The target is a ChrR-like cupin domain-containing protein from Bacteroidales: MADYIDLFDDSNWQMAPEYTSQARKKVLHDEGGLKIILLKLHAGFNLAPHSHLMSEQHVILKGEYEGEGQVFPEGSYRSFKAHQKHGPFKSKDGALILVIWGT

The starting design is a 90-residue minibinder: GEEEEEEEEQYLSRKVINILEQVLLQNVQDPEKRRVIRQIFNEIRRRQLKINIRRGVRLFLALLRLPASELRAEFRRFLREIEEEAEEQQ

Predicted structure:
Amino acid sequence: MADYIDLFDDSNWQMAPEYTSQARKKVLHDEGGLKIILLKLHAGFNLAPHSHLMSEQHVILKGEYEGEGQVFPEGSYRSFKAHQKHGPFKSKDGALILVIWGT
Amino acid sequence: GEEEEEEEEQYLSRKVINILEQVLLQNVQDPEKRRVIRQIFNEIRRRQLKINIRRGVRLFLALLRLPASELRAEFRRFLREIEEEAEEQQ
């Protein structure tokens, strides 16, 4: 894995099929049962309800998103249990989110 | 200084800084490492450091991955970068 600077470089965003459509990701950490990504939501992001096998946490670093009809601005923290359905998610102007699984 | 905010990301809010500490502590069990992490974040808040998102995520990952014995040196390096920017402002 490259150093932290390379991982944060804008040129290295990957497709994020689990979030479909208008999202990109960078994997920041994935070992010891803990996975952390940086998730960039593009303007107009819209994702139907979804669930995961593991718990999931969101820290909104920049921008905001609507989840289940409520707006979560920068500085919001959300926690979802394993298999908990979450969404639909929308982000009119985009957002940058730290996403954590396995805690 | 050499760099302008016009090219860089926004600074982390106090809410995000507090949350990053909480997330770190949820994932660190070693009591000594936890103590040092708390001290580092207390200093960040006490000094009212302006931390851009890139720098904040880098620090978060370093604190998560490094052993307790290396955290203070990493934070000192982080502080030097902040201080160098402030000195260039003068």

The site lies mostly on the target's strands, with nearby loops and a helix bearing Phe8. At the start, binder helices 2 and 4 rest on a largely hydrophobic surface that includes the target's Leu34, Ile36, Val59, Leu98 and Ile100. All structures and outcomes here are computed, not measured. Each mutant is compared with the parent, meaning the best design so far.

Is the Leu64→Phe mutant predicted to bind less well than the parent? Yes, weaker binding is expected. Leu64, in binder helix 4, packs against the target's His29 and Leu34. Phenylalanine keeps Leu34 and reaches Ile36 but gives up His29, suggesting that a flat, rigid ring fits less well than leucine.

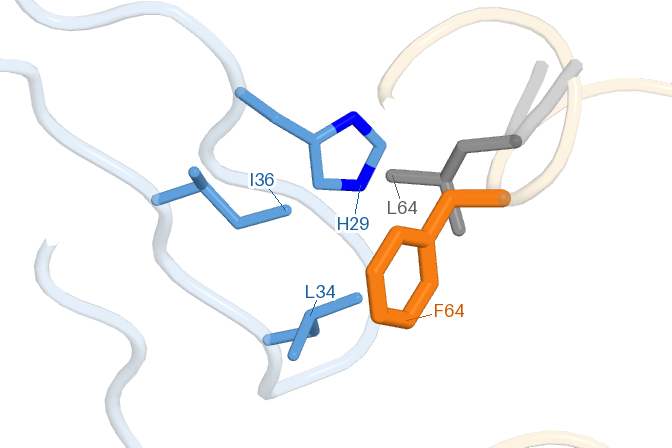
Binder Leu64→Phe near target His29, Leu34 and Ile36, with the old side chain gray, the new one orange and target residues blue. Each close-up shows one of several predicted models, with close polar atoms joined by dashes; the text counts only contacts that most of the models share.

Would swapping the parent for the Leu20→Ile mutant improve predicted binding? No, it is a setback. Leu20, in binder helix 2, only grazes the target's Leu98, and isoleucine makes no lasting contact. Binder Ile53 also loses target Lys62, and binder Leu64 loses target Leu34. Moving the branch closer to the backbone may disturb how the helices sit.

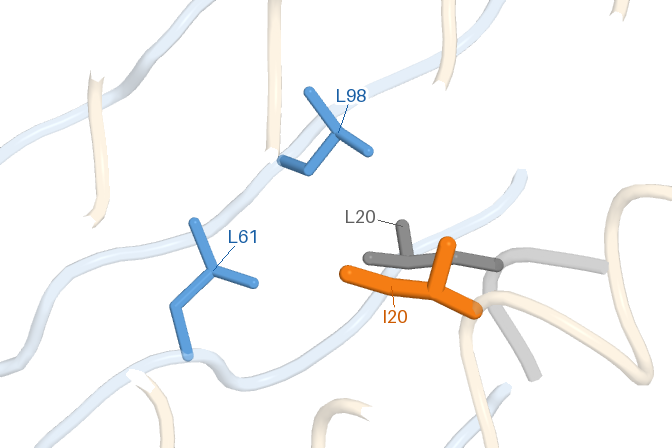
Binder Leu20→Ile near target Leu61 and Leu98.

Which direction does the predicted affinity move with Leu64→Ala? Sharply downward. Where leucine meets the target's His29 and Leu34, alanine offers only a methyl group, and the complex can no longer be modelled reliably. With phenylalanine also falling short, this position seems to need a medium-sized aliphatic side chain.

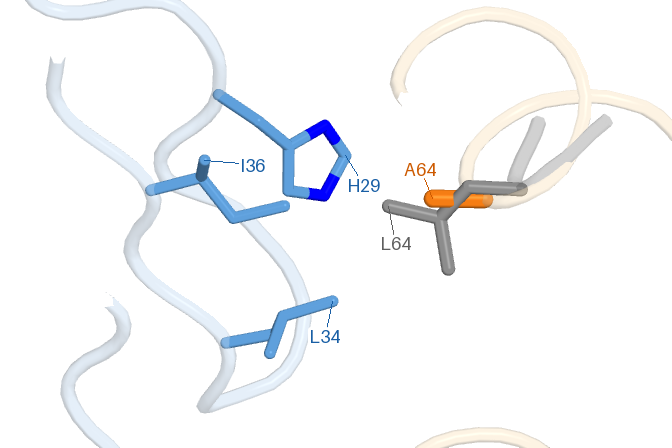
Binder Leu64→Ala near target His29, Leu34 and Ile36.

Does Val23→Thr bring about stronger computed binding than the parent's? Yes, stronger binding is predicted. This helix 2 position trades the target's Ile100 for Val59 and Tyr77. Binder Ser13 and Lys15 gain hydrogen bonds to target Glu74, Lys15 through that residue's backbone, and binder Val16 packs against it, although binder Leu64 loses target Leu34. Threonine resembles valine in shape but carries a hydroxyl, and may let the helix settle differently. This mutant becomes the parent.

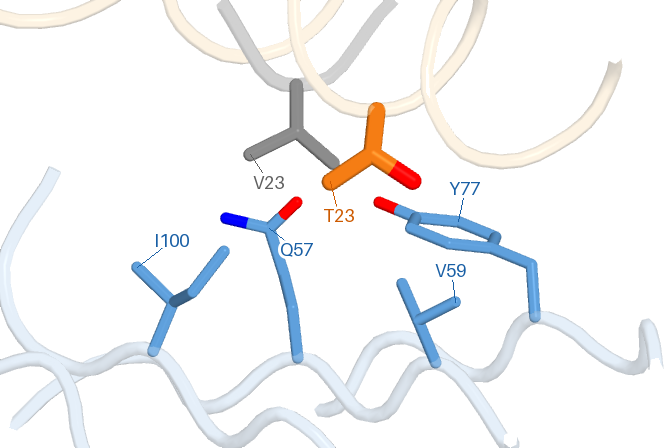
Binder Val23→Thr near target Gln57, Val59, Tyr77 and Ile100.

Where does the Ile53→Ala mutant land relative to the parent? Far below it in predicted binding. Ile53, in binder helix 4, rests on the target's Leu96, whereas alanine merely brushes Leu96, Phe8 and Lys62. The new hydrogen bonds to target Glu74 disappear too. Isoleucine's hydrophobic bulk probably helps hold this end of the interface in place.

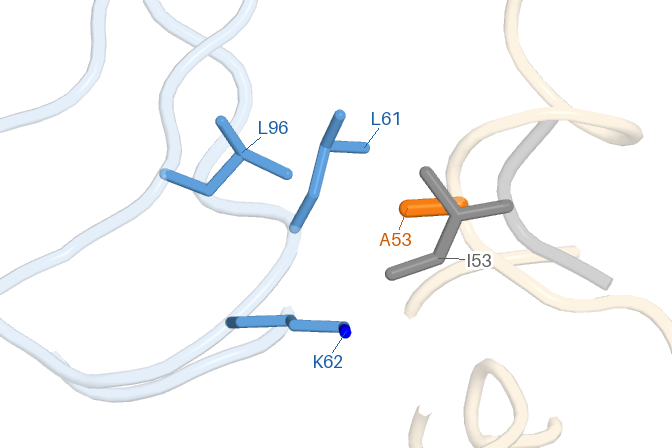
Binder Ile53→Ala near target Leu61, Lys62 and Leu96.

Hypothetically, would Phe60→Asn make the binder worse or better? Much worse, by prediction, with no dependable placement on the target. Phe60, in binder helix 4, covers the target's Leu98 and Ile100. A small polar amide is likely a poor substitute, since those side chains offer it no hydrogen bonds.

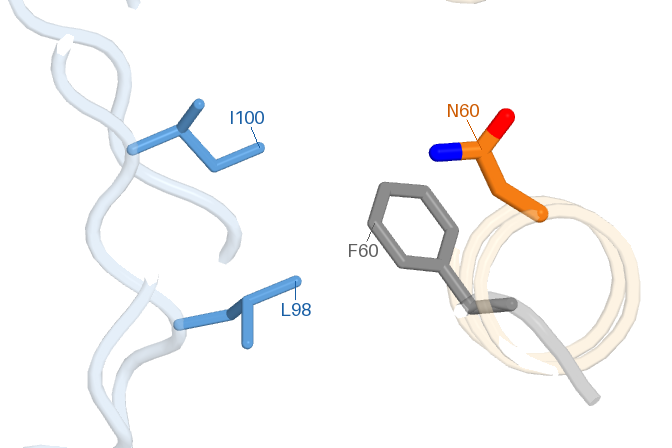
Binder Phe60→Asn near target Leu98 and Ile100.

Is the Gln10→His mutant expected to bind less well? No, comparable binding is predicted. In a binder loop, Gln10 hydrogen-bonds to the target's Lys62. Histidine packs against that lysine and hydrogen-bonds to target Glu74, while binder Ser13 and Lys15 lose their bonds to Glu74. The exchanges appear to cancel, and the parent keeps glutamine.

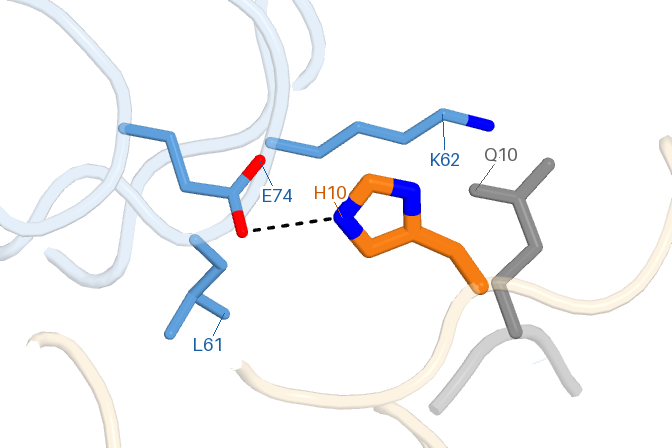
Binder Gln10→His near target Leu61, Lys62 and Glu74.

Would replacing the parent with the Asn27→Ser mutant improve matters? No, a large setback is predicted. Asn27, in binder helix 2, hydrogen-bonds to the target's Gln57 and Thr103. Serine makes neither bond, only skimming target Leu34 and Thr103, and the binder's hydrogen bonds to target Glu74 also go. Its side chain is probably too short for the hydroxyl to stand in for the amide.

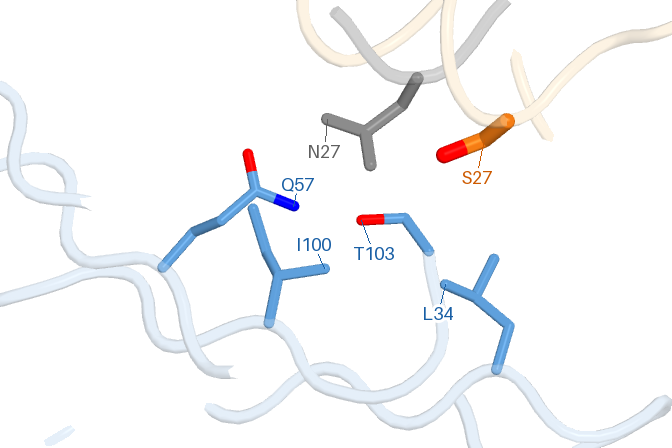
Binder Asn27→Ser near target Leu34, Gln57, Ile100 and Thr103.

Which way does the computed affinity move with Asn27→Thr? Steeply downward. Threonine packs against the target's Leu34 but forfeits the hydrogen bonds to Gln57 and Thr103. The binder shifts and again loses its bonds to target Glu74. New packing elsewhere apparently cannot make up for the missing amide.

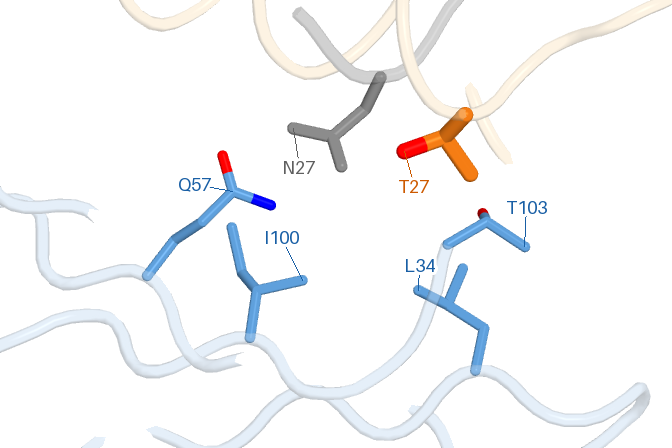
Binder Asn27→Thr near target Leu34, Gln57, Ile100 and Thr103.

Does Val16→Ala strengthen the modelled binding? No, predicted binding weakens greatly, and the binder's position becomes uncertain. Val16, in binder helix 2, lies against the target's Leu61 and Glu74. Removing its two methyl groups presumably leaves a gap at the start of the helix.

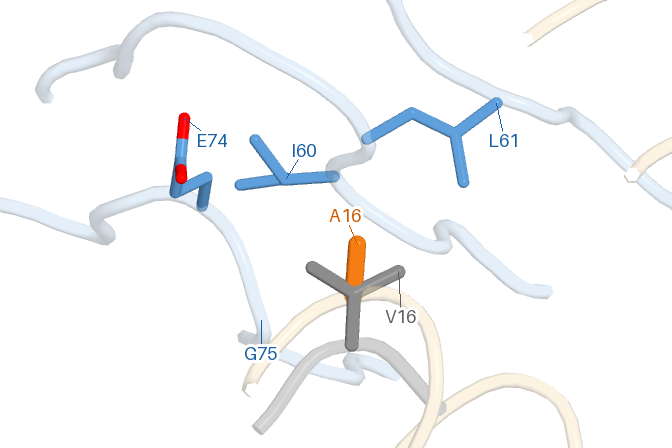
Binder Val16→Ala near target Ile60, Leu61, Glu74 and Gly75.

Where does the Leu20→Tyr mutant stand against the parent? Far below it in the prediction, with no trustworthy binding arrangement. Binder Leu20 makes only glancing contact with the target's Val59, Leu61 and Leu98, but that need not mean there is room for a large ring with a polar tip. Since isoleucine also does worse, leucine's particular shape seems to matter.

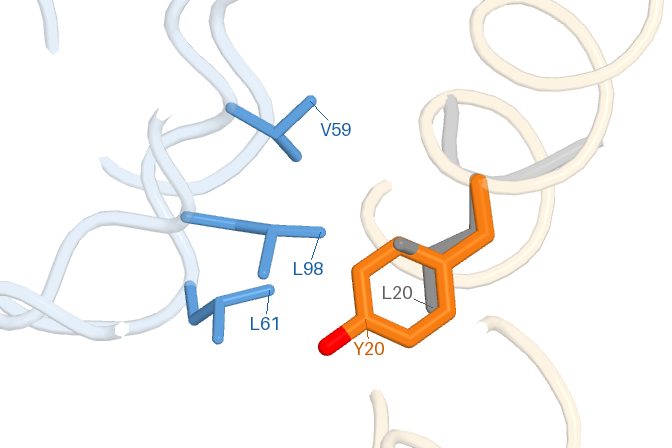
Binder Leu20→Tyr, laid onto the parent's pose, near target Val59, Leu61 and Leu98.

Would Asn27→Ala make the computed binding worse or better? Far worse is the prediction, and no convincing complex emerges. Alanine's side chain cannot hydrogen-bond to the target's Gln57 or Thr103. Together with serine and threonine, it suggests that this position needs the reach and bonding of asparagine's amide.

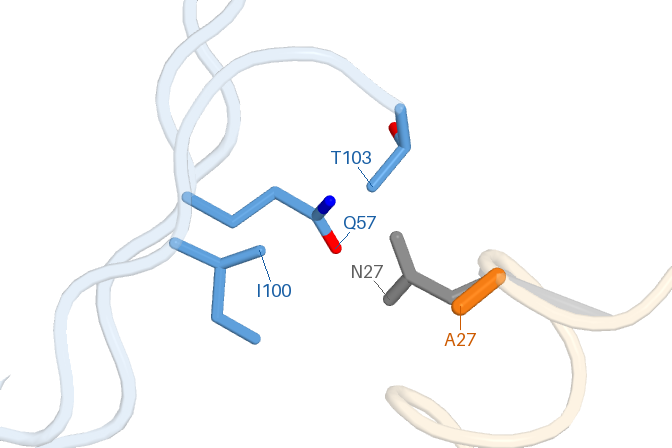
Binder Asn27→Ala, laid onto the parent's pose, near target Gln57, Ile100 and Thr103.

Is the Glu8→Ser mutant predicted to bind less well? No, similar binding is expected. Neither glutamate nor serine at this position in binder helix 1 holds a persistent contact with the target, so there seems little to gain or lose. Glutamate stays.

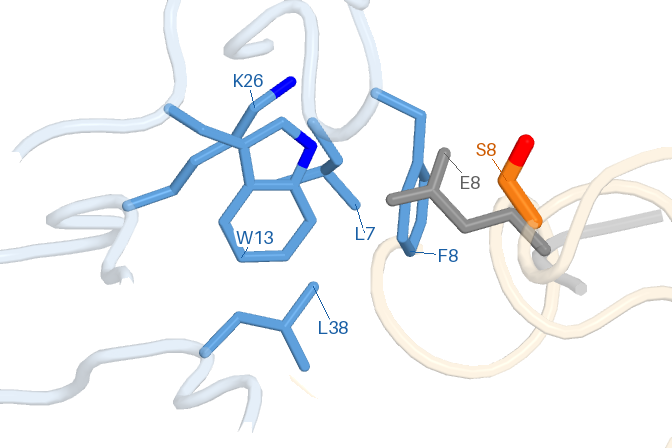
Binder Glu8→Ser near target Leu7, Phe8, Trp13, Lys26 and Leu38.

Would exchanging the parent for the Glu9→Asn mutant improve predicted binding? Yes, it is an improvement. Neither side chain steadily touches the target, so direct contacts do not explain it. Elsewhere in helix 1, however, binder Glu4 gains a hydrogen bond to target His42, and binder Glu7 packs against target Lys40 and Leu96. Losing a charge from this very acidic helix may help it lie against the target. This mutant is the new parent.

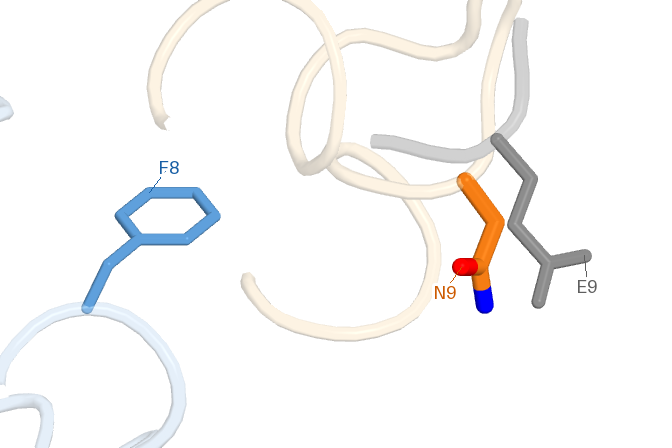
Binder Glu9→Asn near target Phe8.

In which direction does Glu7→Arg move the predicted affinity? Far downward. Binder Glu7 packs against the target's Lys40 and Leu96 and forms a salt bridge with Lys40. Arginine loses all of this and just grazes target Lys62, while binder Glu4 and Glu8 lose contacts too. Repulsion from Lys40 plausibly dislodges helix 1.

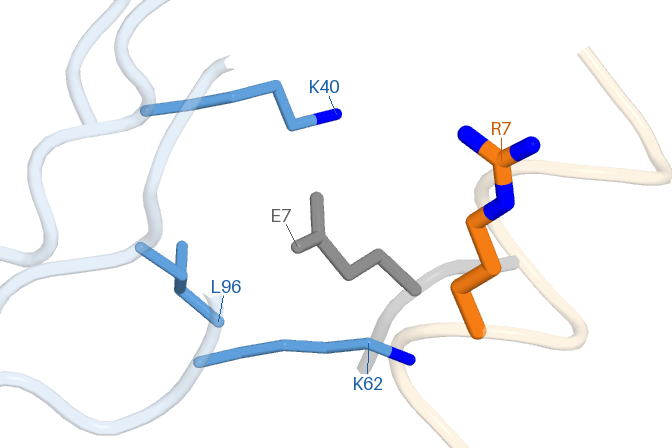
Binder Glu7→Arg near target Lys40, Lys62 and Leu96.

Is Glu8→Ala expected to produce stronger binding? No, predicted binding about matches the parent's. In this parent, binder Glu8 packs against and hydrogen-bonds to the target's Trp13, and forms a salt bridge with Lys26. Alanine replaces these with packing on target Phe8. The polar contacts seem dispensable, perhaps because water competes for them. The parent is unchanged.

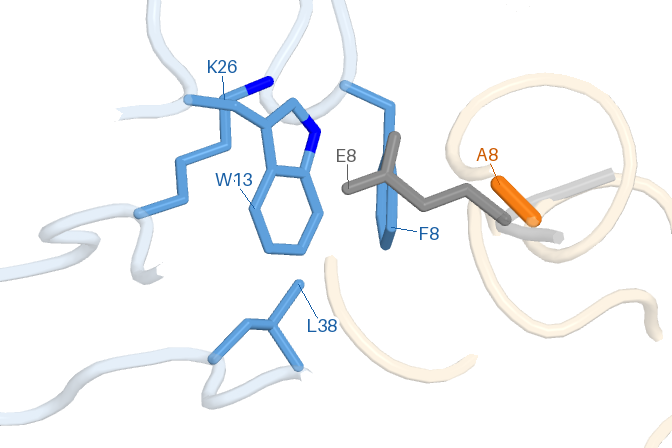
Binder Glu8→Ala near target Phe8, Trp13, Lys26 and Leu38.

Where does the Glu7→Met mutant land relative to the parent? Above it in predicted binding. Methionine gives up the salt bridge but still packs against the target's Lys40 and Leu96. Binder Glu8 now touches target Phe8, and binder Arg54 gains a salt bridge with target Asp9. A flexible nonpolar chain probably suits the leucine and the lysine's hydrocarbon stem better than glutamate does, without the repulsion arginine would face. The mutation is kept.

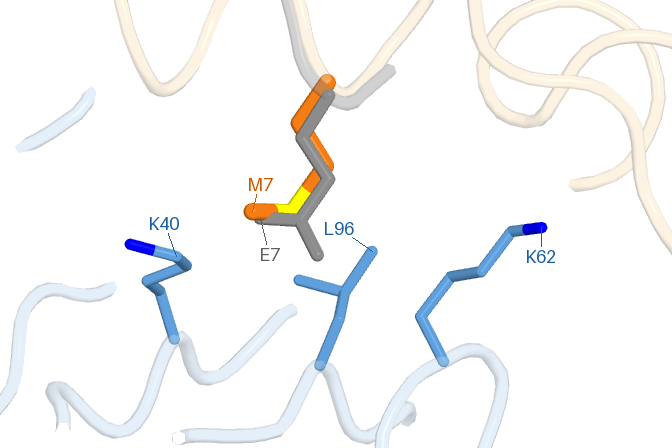
Binder Glu7→Met near target Lys40, Lys62 and Leu96.

The best design overall carries Val23→Thr, Glu9→Asn and Glu7→Met. Its interface is confidently modelled, and it is predicted to bind far better than the starting design: GEEEEEMENQYLSRKVINILEQTLLQNVQDPEKRRVIRQIFNEIRRRQLKINIRRGVRLFLALLRLPASELRAEFRRFLREIEEEAEEQQ

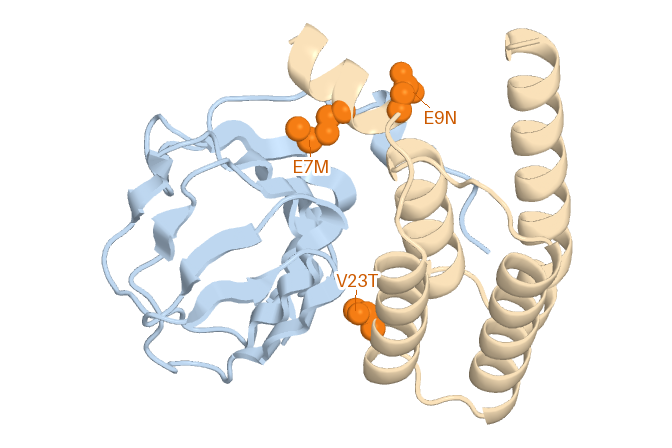
The whole final complex, with the target pale blue, the binder pale orange and the side chains that differ from the start as orange spheres.

The predictions favor well-fitted hydrophobic side chains at the heart of this interface: binder Val16 against target Leu61, binder Ile53 against target Leu96, and binder Phe60 over target Leu98 and Ile100. Leucine is preferred at binder positions 20 and 64, even though neither is a prominent contact in the final model. In helix 2, they favor Thr23 beside the target's Val59 and Tyr77, and the Asn27 amide bonded to the target's Gln57. In helix 1, they favor methionine at 7, facing the target's Lys40 and Leu96, and neutral asparagine over glutamate at 9. Binder positions 8 and 10 tolerate the substitutions tried.

The predictions argue against trimming the hydrophobic anchors to alanine, putting a small polar residue at binder position 60, placing aromatic rings at 20 or 64, shortening Asn27, or setting a positive charge at 7 beside the target's Lys40.